Client: The target is a DUF4369 domain-containing protein from a Chitinophagaceae bacterium: MKHVLILLLVITSLACRQAEEHTNTVTYVLSEKQLPSLRNQYLYLMNEDKQVVIDSQLVSDTKVELQYTLHPDSPAIFCSIRYVDSTNAYKRPIGFLNTKTPNAVFSFFYVDQRPTVFQPNSPTDEYASWVSGSKVNDADFSMAQLYYSKDAIKQVALLKKNIQTIQSYPNSIGLLKQLFYIKGDFNSAEATTMLEAFNHTVQKHPIGERIRQYYLTGKPDDTLR

The starting minibinder is: MSLLRRLADALEPAIRYSKKKGQKVPGYLYPGTFFPLKYYARENGLSVDEAIKIVEEYIKKRR

In silico complex, binder last:
């Protein structure tokens, strides 16, 4: 009796630990339009910044699950889902739709601790649609942009507008990447003010450090990968 | 990877979709694509529309 109870407690403890050890997922449900050309092909989850495959899965039915790991303190990963069709030798991004930007087709997205789900709105859709995932994507999917001008008066107004945009999306790595591209259009104080409008985690992103180093050294920096 | 290759990867699904729909435009305005495209255009003395045509030609020619 007591040995059976102890064994049951051990089994339930192991099951709880294994449930807590689940990996993060990207789920892509193919439409009926997509399935014929993708059946028996691989889908690849790509880290786009590092240009490496995170996971791959054979398409055997409409639902494909891709896995990754990410530490809670790590920044969101910039990703795509890619495939190789019979007509070429390179992995090409599979497109997706988003209801926030009608008629828009995206290729890239961020993943974090939240499960990511793509699903067609209709069986005849050309691409699946974004259903849920990291809120890091919200700025990009909403077409949020940073602006700059050579006109000093306009630049003052644009700085204020840019700060408001960042305050609306303070977790956005996409807006941080935009700041990196336009850092040369602003001085150090202006760029620092915009950088400080991001969440602390985003400020500590490697791109944020590259922005700070640009103003400390005065050296040109490479383009983002 | 060159910036042009990165732009082609970002834009190819949108270009394909726009052609099927007989539409122009939406694929070139998304921030994950638009800011690299605008930066490429600026660095090369091009309009955004001219840069898009270069990307479309690249997509046609690559395997």
């Amino acid at each position: 009796m007591k040995h059976v109870l102890i064994l049951l407690l051990v089994i339930t403890s192991l099951a709880c630990r294994q449930a807590e050890e689940h990996t993060n997922t990207v789920t892509y449900v193919l439409s009926e339009k997509q399935l014929p050309s993708l059946r028996n092909q691989y889908l690849y989850l790509m880290n786009e910044d590092k240009q490496v495959v995170i996971d791959s899965q054979l398409v055997s039915d409409t639902k494909v699950e891709l896995q990754y790991t990410l530490h809670p303190d790590s920044p969101a990963i910039f990703c795509s889902i890619r495939y190789v069709d019979s007509t070429n030798a390179y992995k090409r991004p599979i497109g997706f739709l988003n209801t926030k930007t009608p008629n828009a087709v995206f290729s890239f997205f961020y993943v974090d601790q939240r499960p990511t789900v793509f699903q067609p709105n209709s069986p005849t859709d050309e691409y699946a649609s974004w259903v849920s995932g990291s809120k890091v994507n919200d700025a990009d999917f909403s077409m949020a942009q940073l602006y700059y001008s050579k006109d000093a008066i306009k630049q003052v107004a644009l700085l204020k507008k840019n700060i408001q945009t960042i305050q609306s999306y303070p977790n956005s790595i996409g807006l941080l990447k935009q700041l990196f591209y336009i850092k040369g259009d602003f001085n150090s104080a202006e760029a620092t003010t915009m950088l400080e409008a991001f969440n602390h985690t985003v400020q500590k992103h490697p791109i944020g450090e590259r922005i700070r180093q640009y103003y400390l050294t005065g050296k040109p920096d490479d383009t983002l990968r | 990877m060159s910036l042009l290759r990165r732009l082609a990867d970002a834009l190819e699904p949108a270009i394909r979709y726009s052609k099927k729909k007989g539409q122009k435009v939406p694929g070139y305005l998304y921030p994950g694509t638009f800011f690299p495209l605008k930066y490429y255009a600026r660095e090369n003395g091009l309009s955004v529309d001219e840069a898009i045509k270069i990307v479309e030609e690249y997509i046609k020619k690559r395997r």

Consultant: All structures and effects on binding here are computed, based on a model's assessment of the interface, and none is measured.

Client: What do M1A and L29A do in the first round?

Consultant: The modelled interface holds steady, so the starting design remains the running best. The binder's Met1 and Leu29 only graze the target, at Gln51 and Met143 respectively, so shortening them probably sacrifices little.

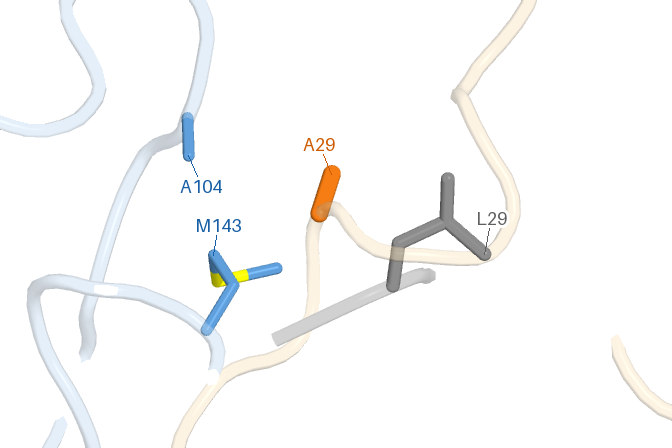
L29A near target Ala104 and Met143, with the old side chain gray, the new one orange and target residues blue. Here and below, any dashes link polar atoms that lie close in one sampled model; the discussion ignores those that don't recur across predictions.

Client: What about E12A with Q23P?

Consultant: The modelled interface is essentially unchanged, and neither mutation is kept. Binder Glu12 gives up a hydrogen bond to target Tyr90 and a salt bridge to target Arg92, which suggests these links are dispensable. Position 23 makes no lasting contact either way.

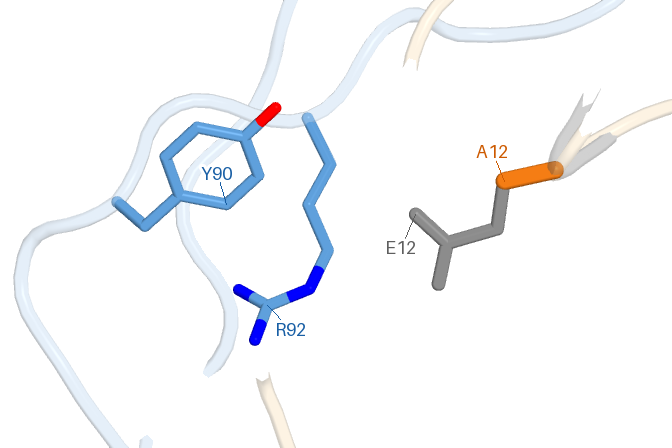
E12A beside target Tyr90 and Arg92.

Client: And D9F with P13L, both in the binder's first helix?

Consultant: The modelled interface deteriorates sharply, with no reliable placement of the binder. Its Asp9 normally pairs with target Arg82, while its Pro13 nestles against target Pro93, Gly95 and Ser107. Phenylalanine cannot form that salt bridge and leucine may be too bulky, but either could be responsible.

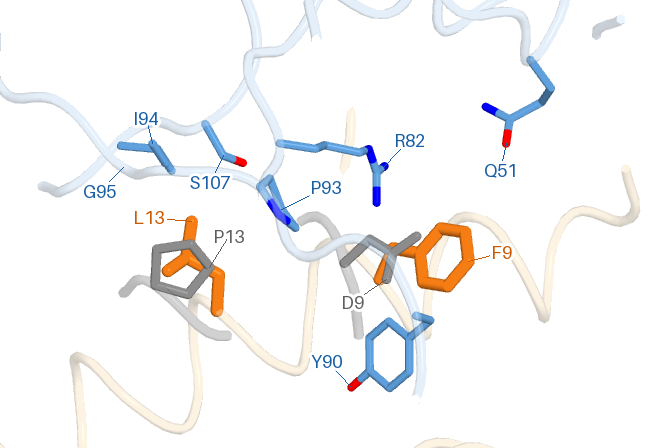
D9F and P13L among target Arg82, Pro93, Gly95 and Ser107.

Client: How do P31N and Y39E fare in the second helix?

Consultant: Here too the modelled interface deteriorates severely, and the binder's position becomes uncertain. In the running best, its Pro31 rests against target Met143 and Ala144, and its Tyr39 against target Tyr181. Polar replacements plausibly suit these largely nonpolar contacts poorly.

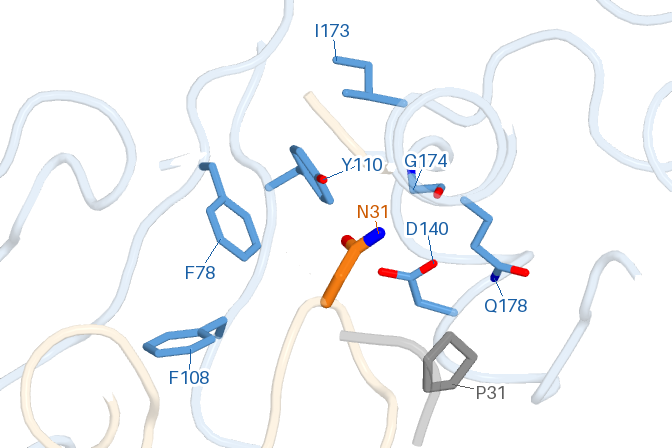
P31N overlaid on the earlier pose, near target Phe78, Phe108 and Asp140.

Client: What happens with R6H and Y30P?

Consultant: The modelled interface improves, making this the running best. Binder position 6 trades its contact and hydrogen bond with target Arg225 for packing against target Phe108. At binder position 30, proline keeps target Phe106 and exchanges Ala104 and Met143 for Val105. Compact rings may fit this hydrophobic surface better, though the binder also shifts and neither mutation can take sole credit.

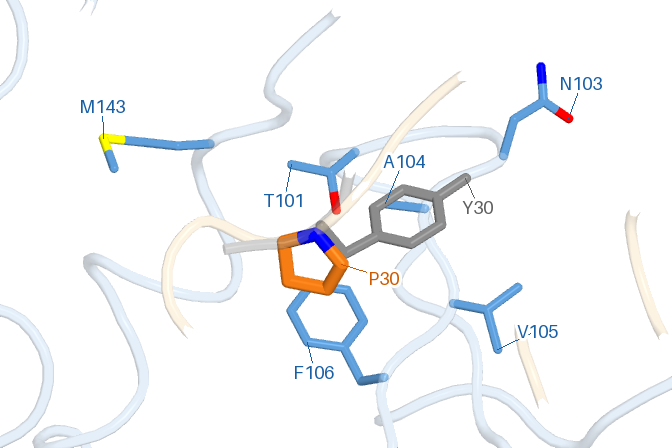
Y30P beside target Ala104, Val105, Phe106 and Met143.

Client: Building on that, what about H6V and P31S?

Consultant: The modelled interface deteriorates markedly, so both are dropped. The binder moves, with its Val6 meeting target Arg225 instead of Phe108. Its Ser31 touches target Phe106, abandoning proline's contacts with Met143, Gln145 and Gln178. Both polar replacements of Pro31 accompany large losses, hinting that its rigid, nonpolar ring matters.

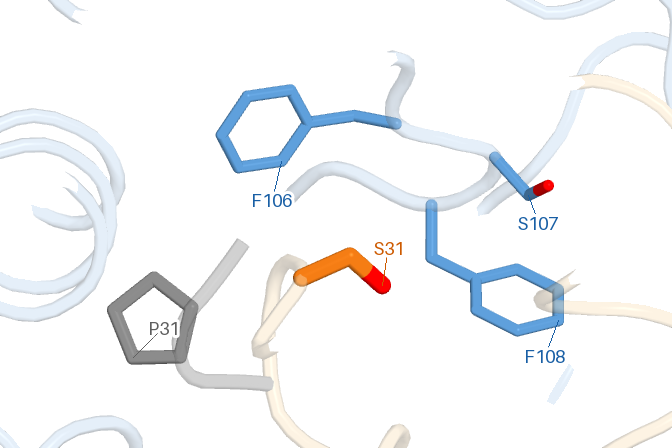
P31S near target Phe106, Ser107 and Phe108, with the old binder overlaid on the new pose.

Client: What comes of K20A and R63F?

Consultant: The modelled interface stays level, and the running best stands. Binder Ala20 still touches target Glu126 without lysine's salt bridge, while binder Phe63 settles against target Asp85 and Arg92. Either both effects are small or they cancel.

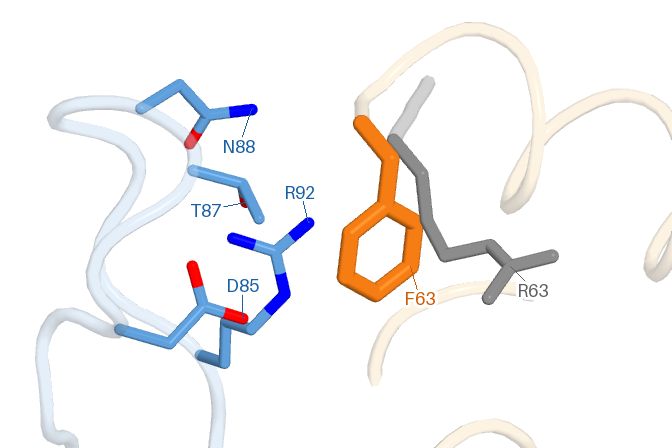
R63F near target Asp85, Thr87, Asn88 and Arg92.

Client: And L29T with R62M?

Consultant: The modelled interface deteriorates, and the pair is discarded. Binder Thr29 is as peripheral as the leucine. Binder Met62 still lies against target Tyr90 but lacks arginine's hydrogen bond to it, and binder Arg16 loses one to target Tyr83. Those losses may contribute.

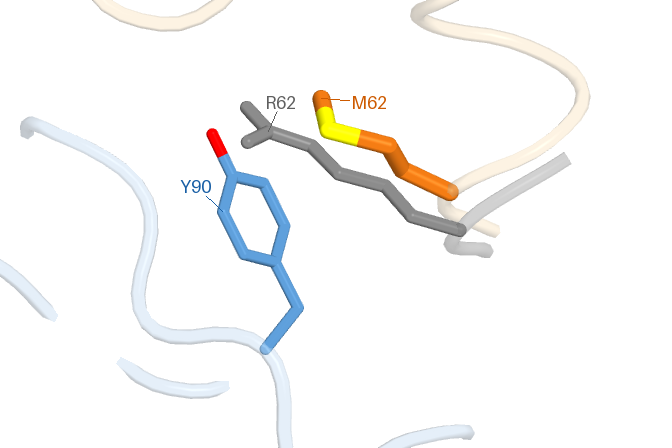
R62M beside target Tyr90.

Client: How does the round with P13V and K20E go?

Consultant: It leaves the modelled interface about the same, so nothing is adopted. In a shifted pose, binder Val13 keeps target Pro93 and reaches Val105, losing Gly95 and a backbone hydrogen bond to Tyr127. Valine may be small enough to fit. Binder Glu20 faces the like-charged target Glu126, further suggesting that this salt bridge is optional.

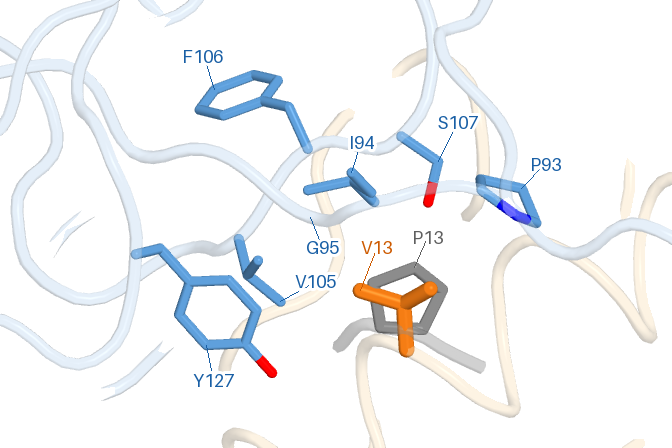
P13V among target Pro93, Gly95, Val105 and Tyr127.

Client: What if two tyrosines change, with Y17E and Y39N?

Consultant: The modelled interface deteriorates greatly, and both tyrosines stay. Binder Tyr17 spans target Leu97, Val105, Glu126 and Tyr127, whereas glutamate retains only Val105 and brings negative charge toward an acidic neighbourhood. Binder Asn39 still touches target Tyr181 and adds a hydrogen bond to the backbone of Asp222, which apparently cannot make up for the lost packing.

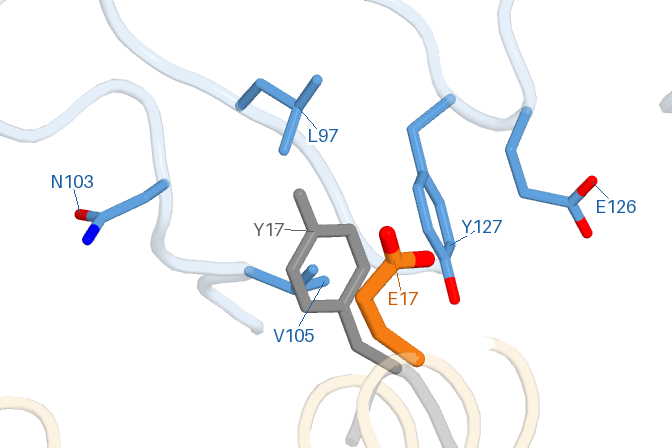
Y17E near target Leu97, Val105, Glu126 and Tyr127.

Client: And Y28V with Y39K?

Consultant: These make the modelled interface deteriorate and are set aside. Binder Val28 loses tyrosine's contacts with target Asn103 and Ala104, and binder Lys39 lets go of target Tyr181. Either ring could be the important one, although every replacement of Tyr39 comes with a loss.

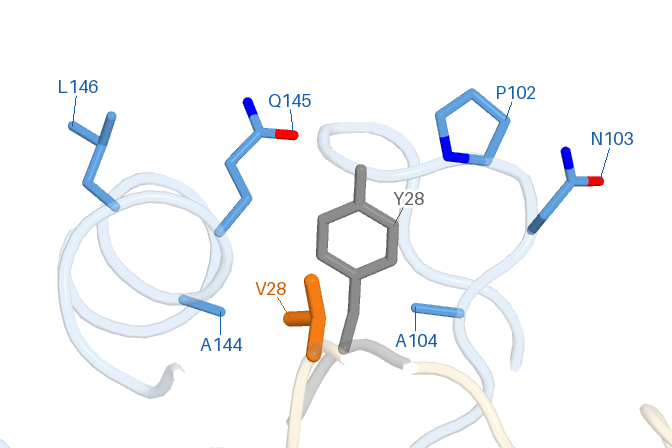
Y28V near target Asn103, Ala104 and Gln145.

Client: What about pairing A10M with R62M?

Consultant: The modelled interface deteriorates, leaving the running best in place. Binder Met10 keeps the backbone hydrogen bond to target Ser107 and adds contact with Phe108. Binder Met62 again lacks the hydrogen bond to target Tyr90, so the cost cannot be pinned on position 10.

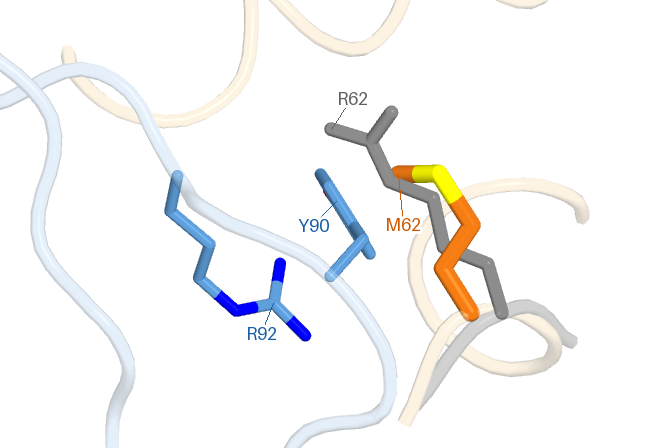
R62M with target Tyr90 and Arg92.

Client: And L3I with A10F?

Consultant: Neither is kept, because the modelled interface deteriorates. Binder Ile3 loses only a glancing contact with target Tyr181. Binder Phe10 reaches target Phe108, but binder His6 no longer does, so a large residue at 10 may simply crowd this spot.

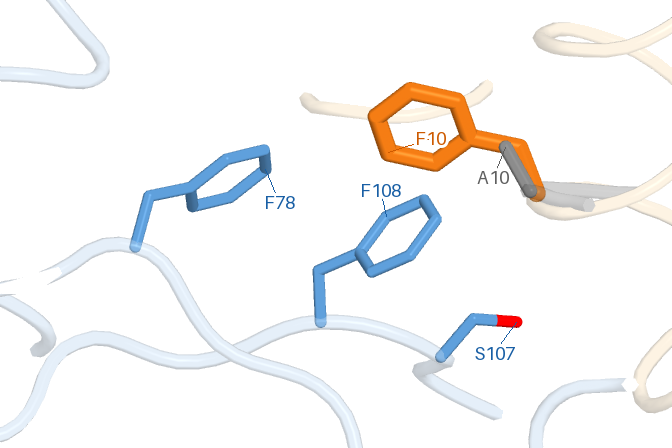
A10F beside target Phe78, Ser107 and Phe108.

Client: What do Y17K and R62L do?

Consultant: The modelled interface is little changed, and so is not worth replacing the running best for. As the pose shifts, binder Lys17 retains target Val105 and Tyr127 and hydrogen-bonds to the backbone of Pro102. Its long, positive side chain may substitute for tyrosine better than glutamate does. Binder Leu62 touches target Tyr90 without a hydrogen bond, so that bond alone cannot explain the Met62 results.

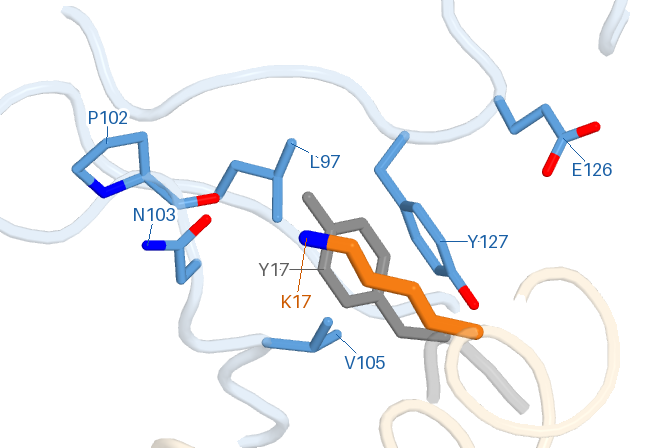
Y17K among target Pro102, Val105, Glu126 and Tyr127.

Client: How about L29E and F34H?

Consultant: With these the modelled interface deteriorates, and they are rejected. The binder shifts, its Glu29 stays marginal, and its His34 merely brushes target Val105 where phenylalanine lay against Tyr147. Losing that aromatic contact is one possible cause.

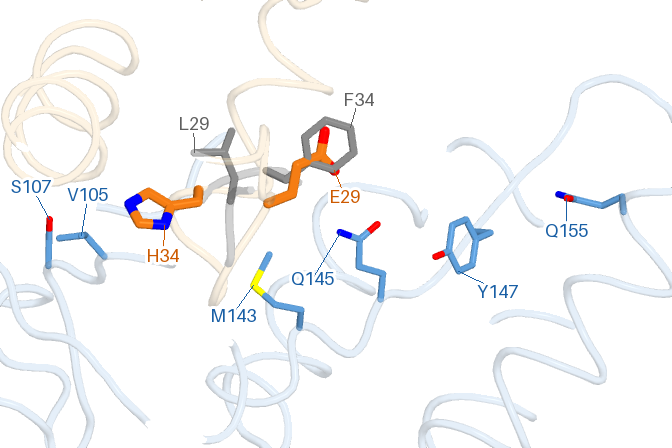
L29E and F34H near target Val105, Met143, Gln145 and Tyr147.

Client: And L29F with R62I?

Consultant: The modelled interface deteriorates steeply, so neither carries forward. Binder Phe29 skims target Ala144, and binder Ile62 still meets target Tyr90, which hardly explains so large a drop. The accompanying shift may matter more, as it separates binder Asp9, Tyr17 and Pro31 from target Pro93, Leu97 and Met143, respectively.

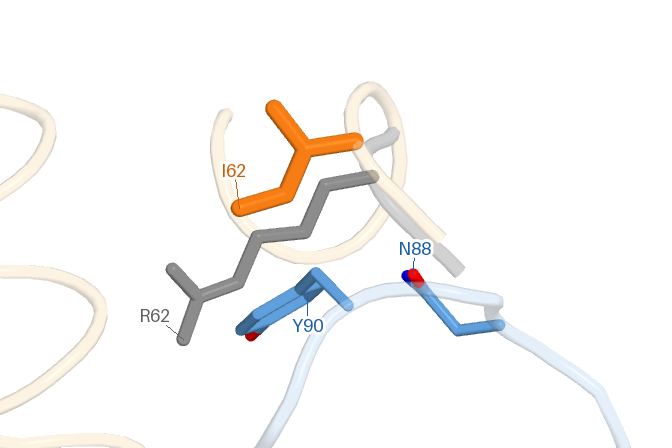
R62I beside target Asn88 and Tyr90.

Client: What happens with P13K and R63K?

Consultant: The modelled interface deteriorates drastically, with no dependable binding arrangement, and both are dropped. Binder Arg63 has only fleeting contacts, making position 13 the likelier cause. With valine tolerated there, but neither the leucine nor the lysine variant, space by target Pro93 and Gly95 appears limited.

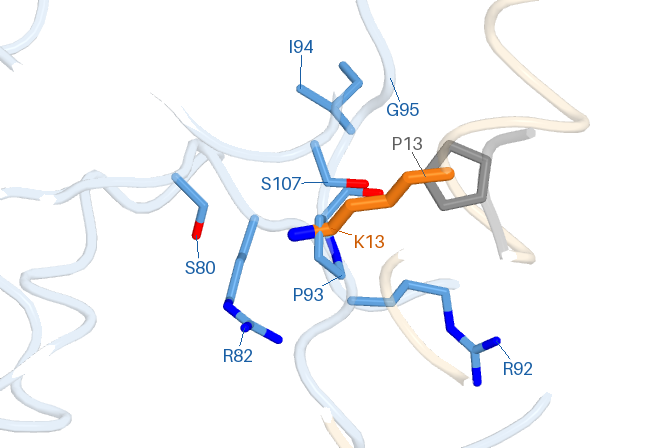
P13K overlaid on the earlier pose, near target Arg92, Pro93, Gly95 and Ser107.

Client: What about E12D and Y28F?

Consultant: The modelled interface improves, and this becomes the running best. Binder Asp12 preserves the salt bridge to target Arg92 with a shorter side chain, and binder Phe28 keeps target Asn103 while releasing Ala104. Binder Arg16 gains a hydrogen bond to the backbone of target Pro93, and binder Arg62 is no longer near the like-charged target Arg92. These adjustments may explain the gain, but the two mutations are not separated.

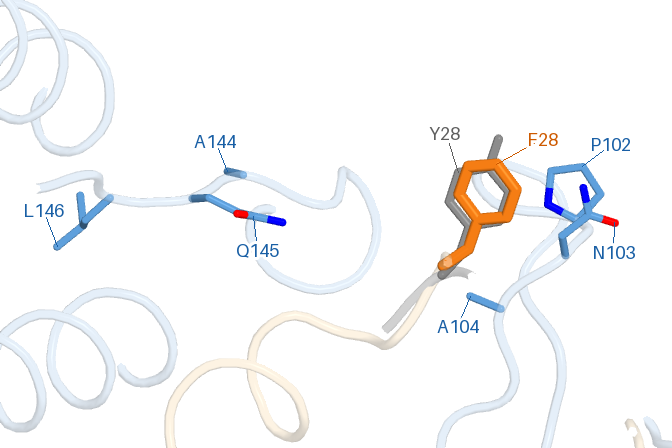
Y28F near target Pro102, Asn103 and Ala104.

Client: Which design is best overall?

Consultant: The one carrying R6H, E12D, Y28F and Y30P, whose interface is confidently predicted and far better than the starting one: MSLLRHLADALDPAIRYSKKKGQKVPGFLPPGTFFPLKYYARENGLSVDEAIKIVEEYIKKRR

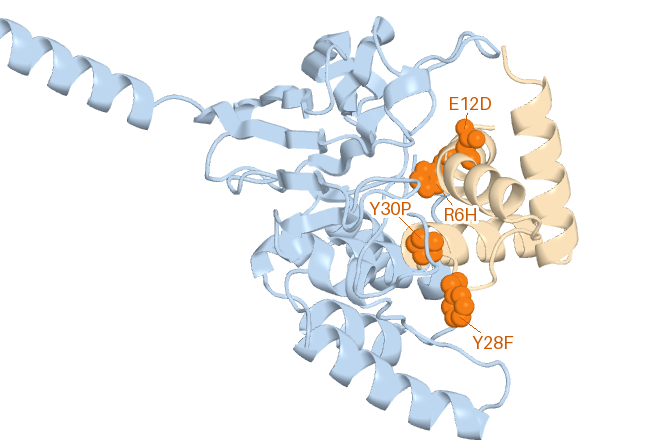
The final complex, with the target pale blue, the binder pale orange and side chains that differ from the start as orange spheres.

Client: What does this target want from a binder?

Consultant: With the caution that mutations come in pairs, the predictions favor a close-fitting first helix on the binder: His6 against target Phe108, a small Ala10 by target Ser107, and a compact residue at 13 against target Pro93 and Gly95. Acids at 9 and 12 complement target Arg82 and Arg92, though the latter pairing seems optional. Position 17 suits tyrosine, or possibly lysine, against target Val105 and Tyr127.

Further along the binder, they favor rings: Phe28 by target Asn103, Pro30 on target Phe106, Pro31 on target Met143, and Tyr39 on target Tyr181. Binder Phe35 against target Ile182 and binder Arg42 paired with target Asp185 also contribute contacts, but are untested. Leu29, Phe34 and Arg62 are safest retained on the binder, while its position 20 is forgiving. The predictions argue against bulk at 10 or 13, an acid at 17, and replacing the rings at 31 or 39 with polar side chains.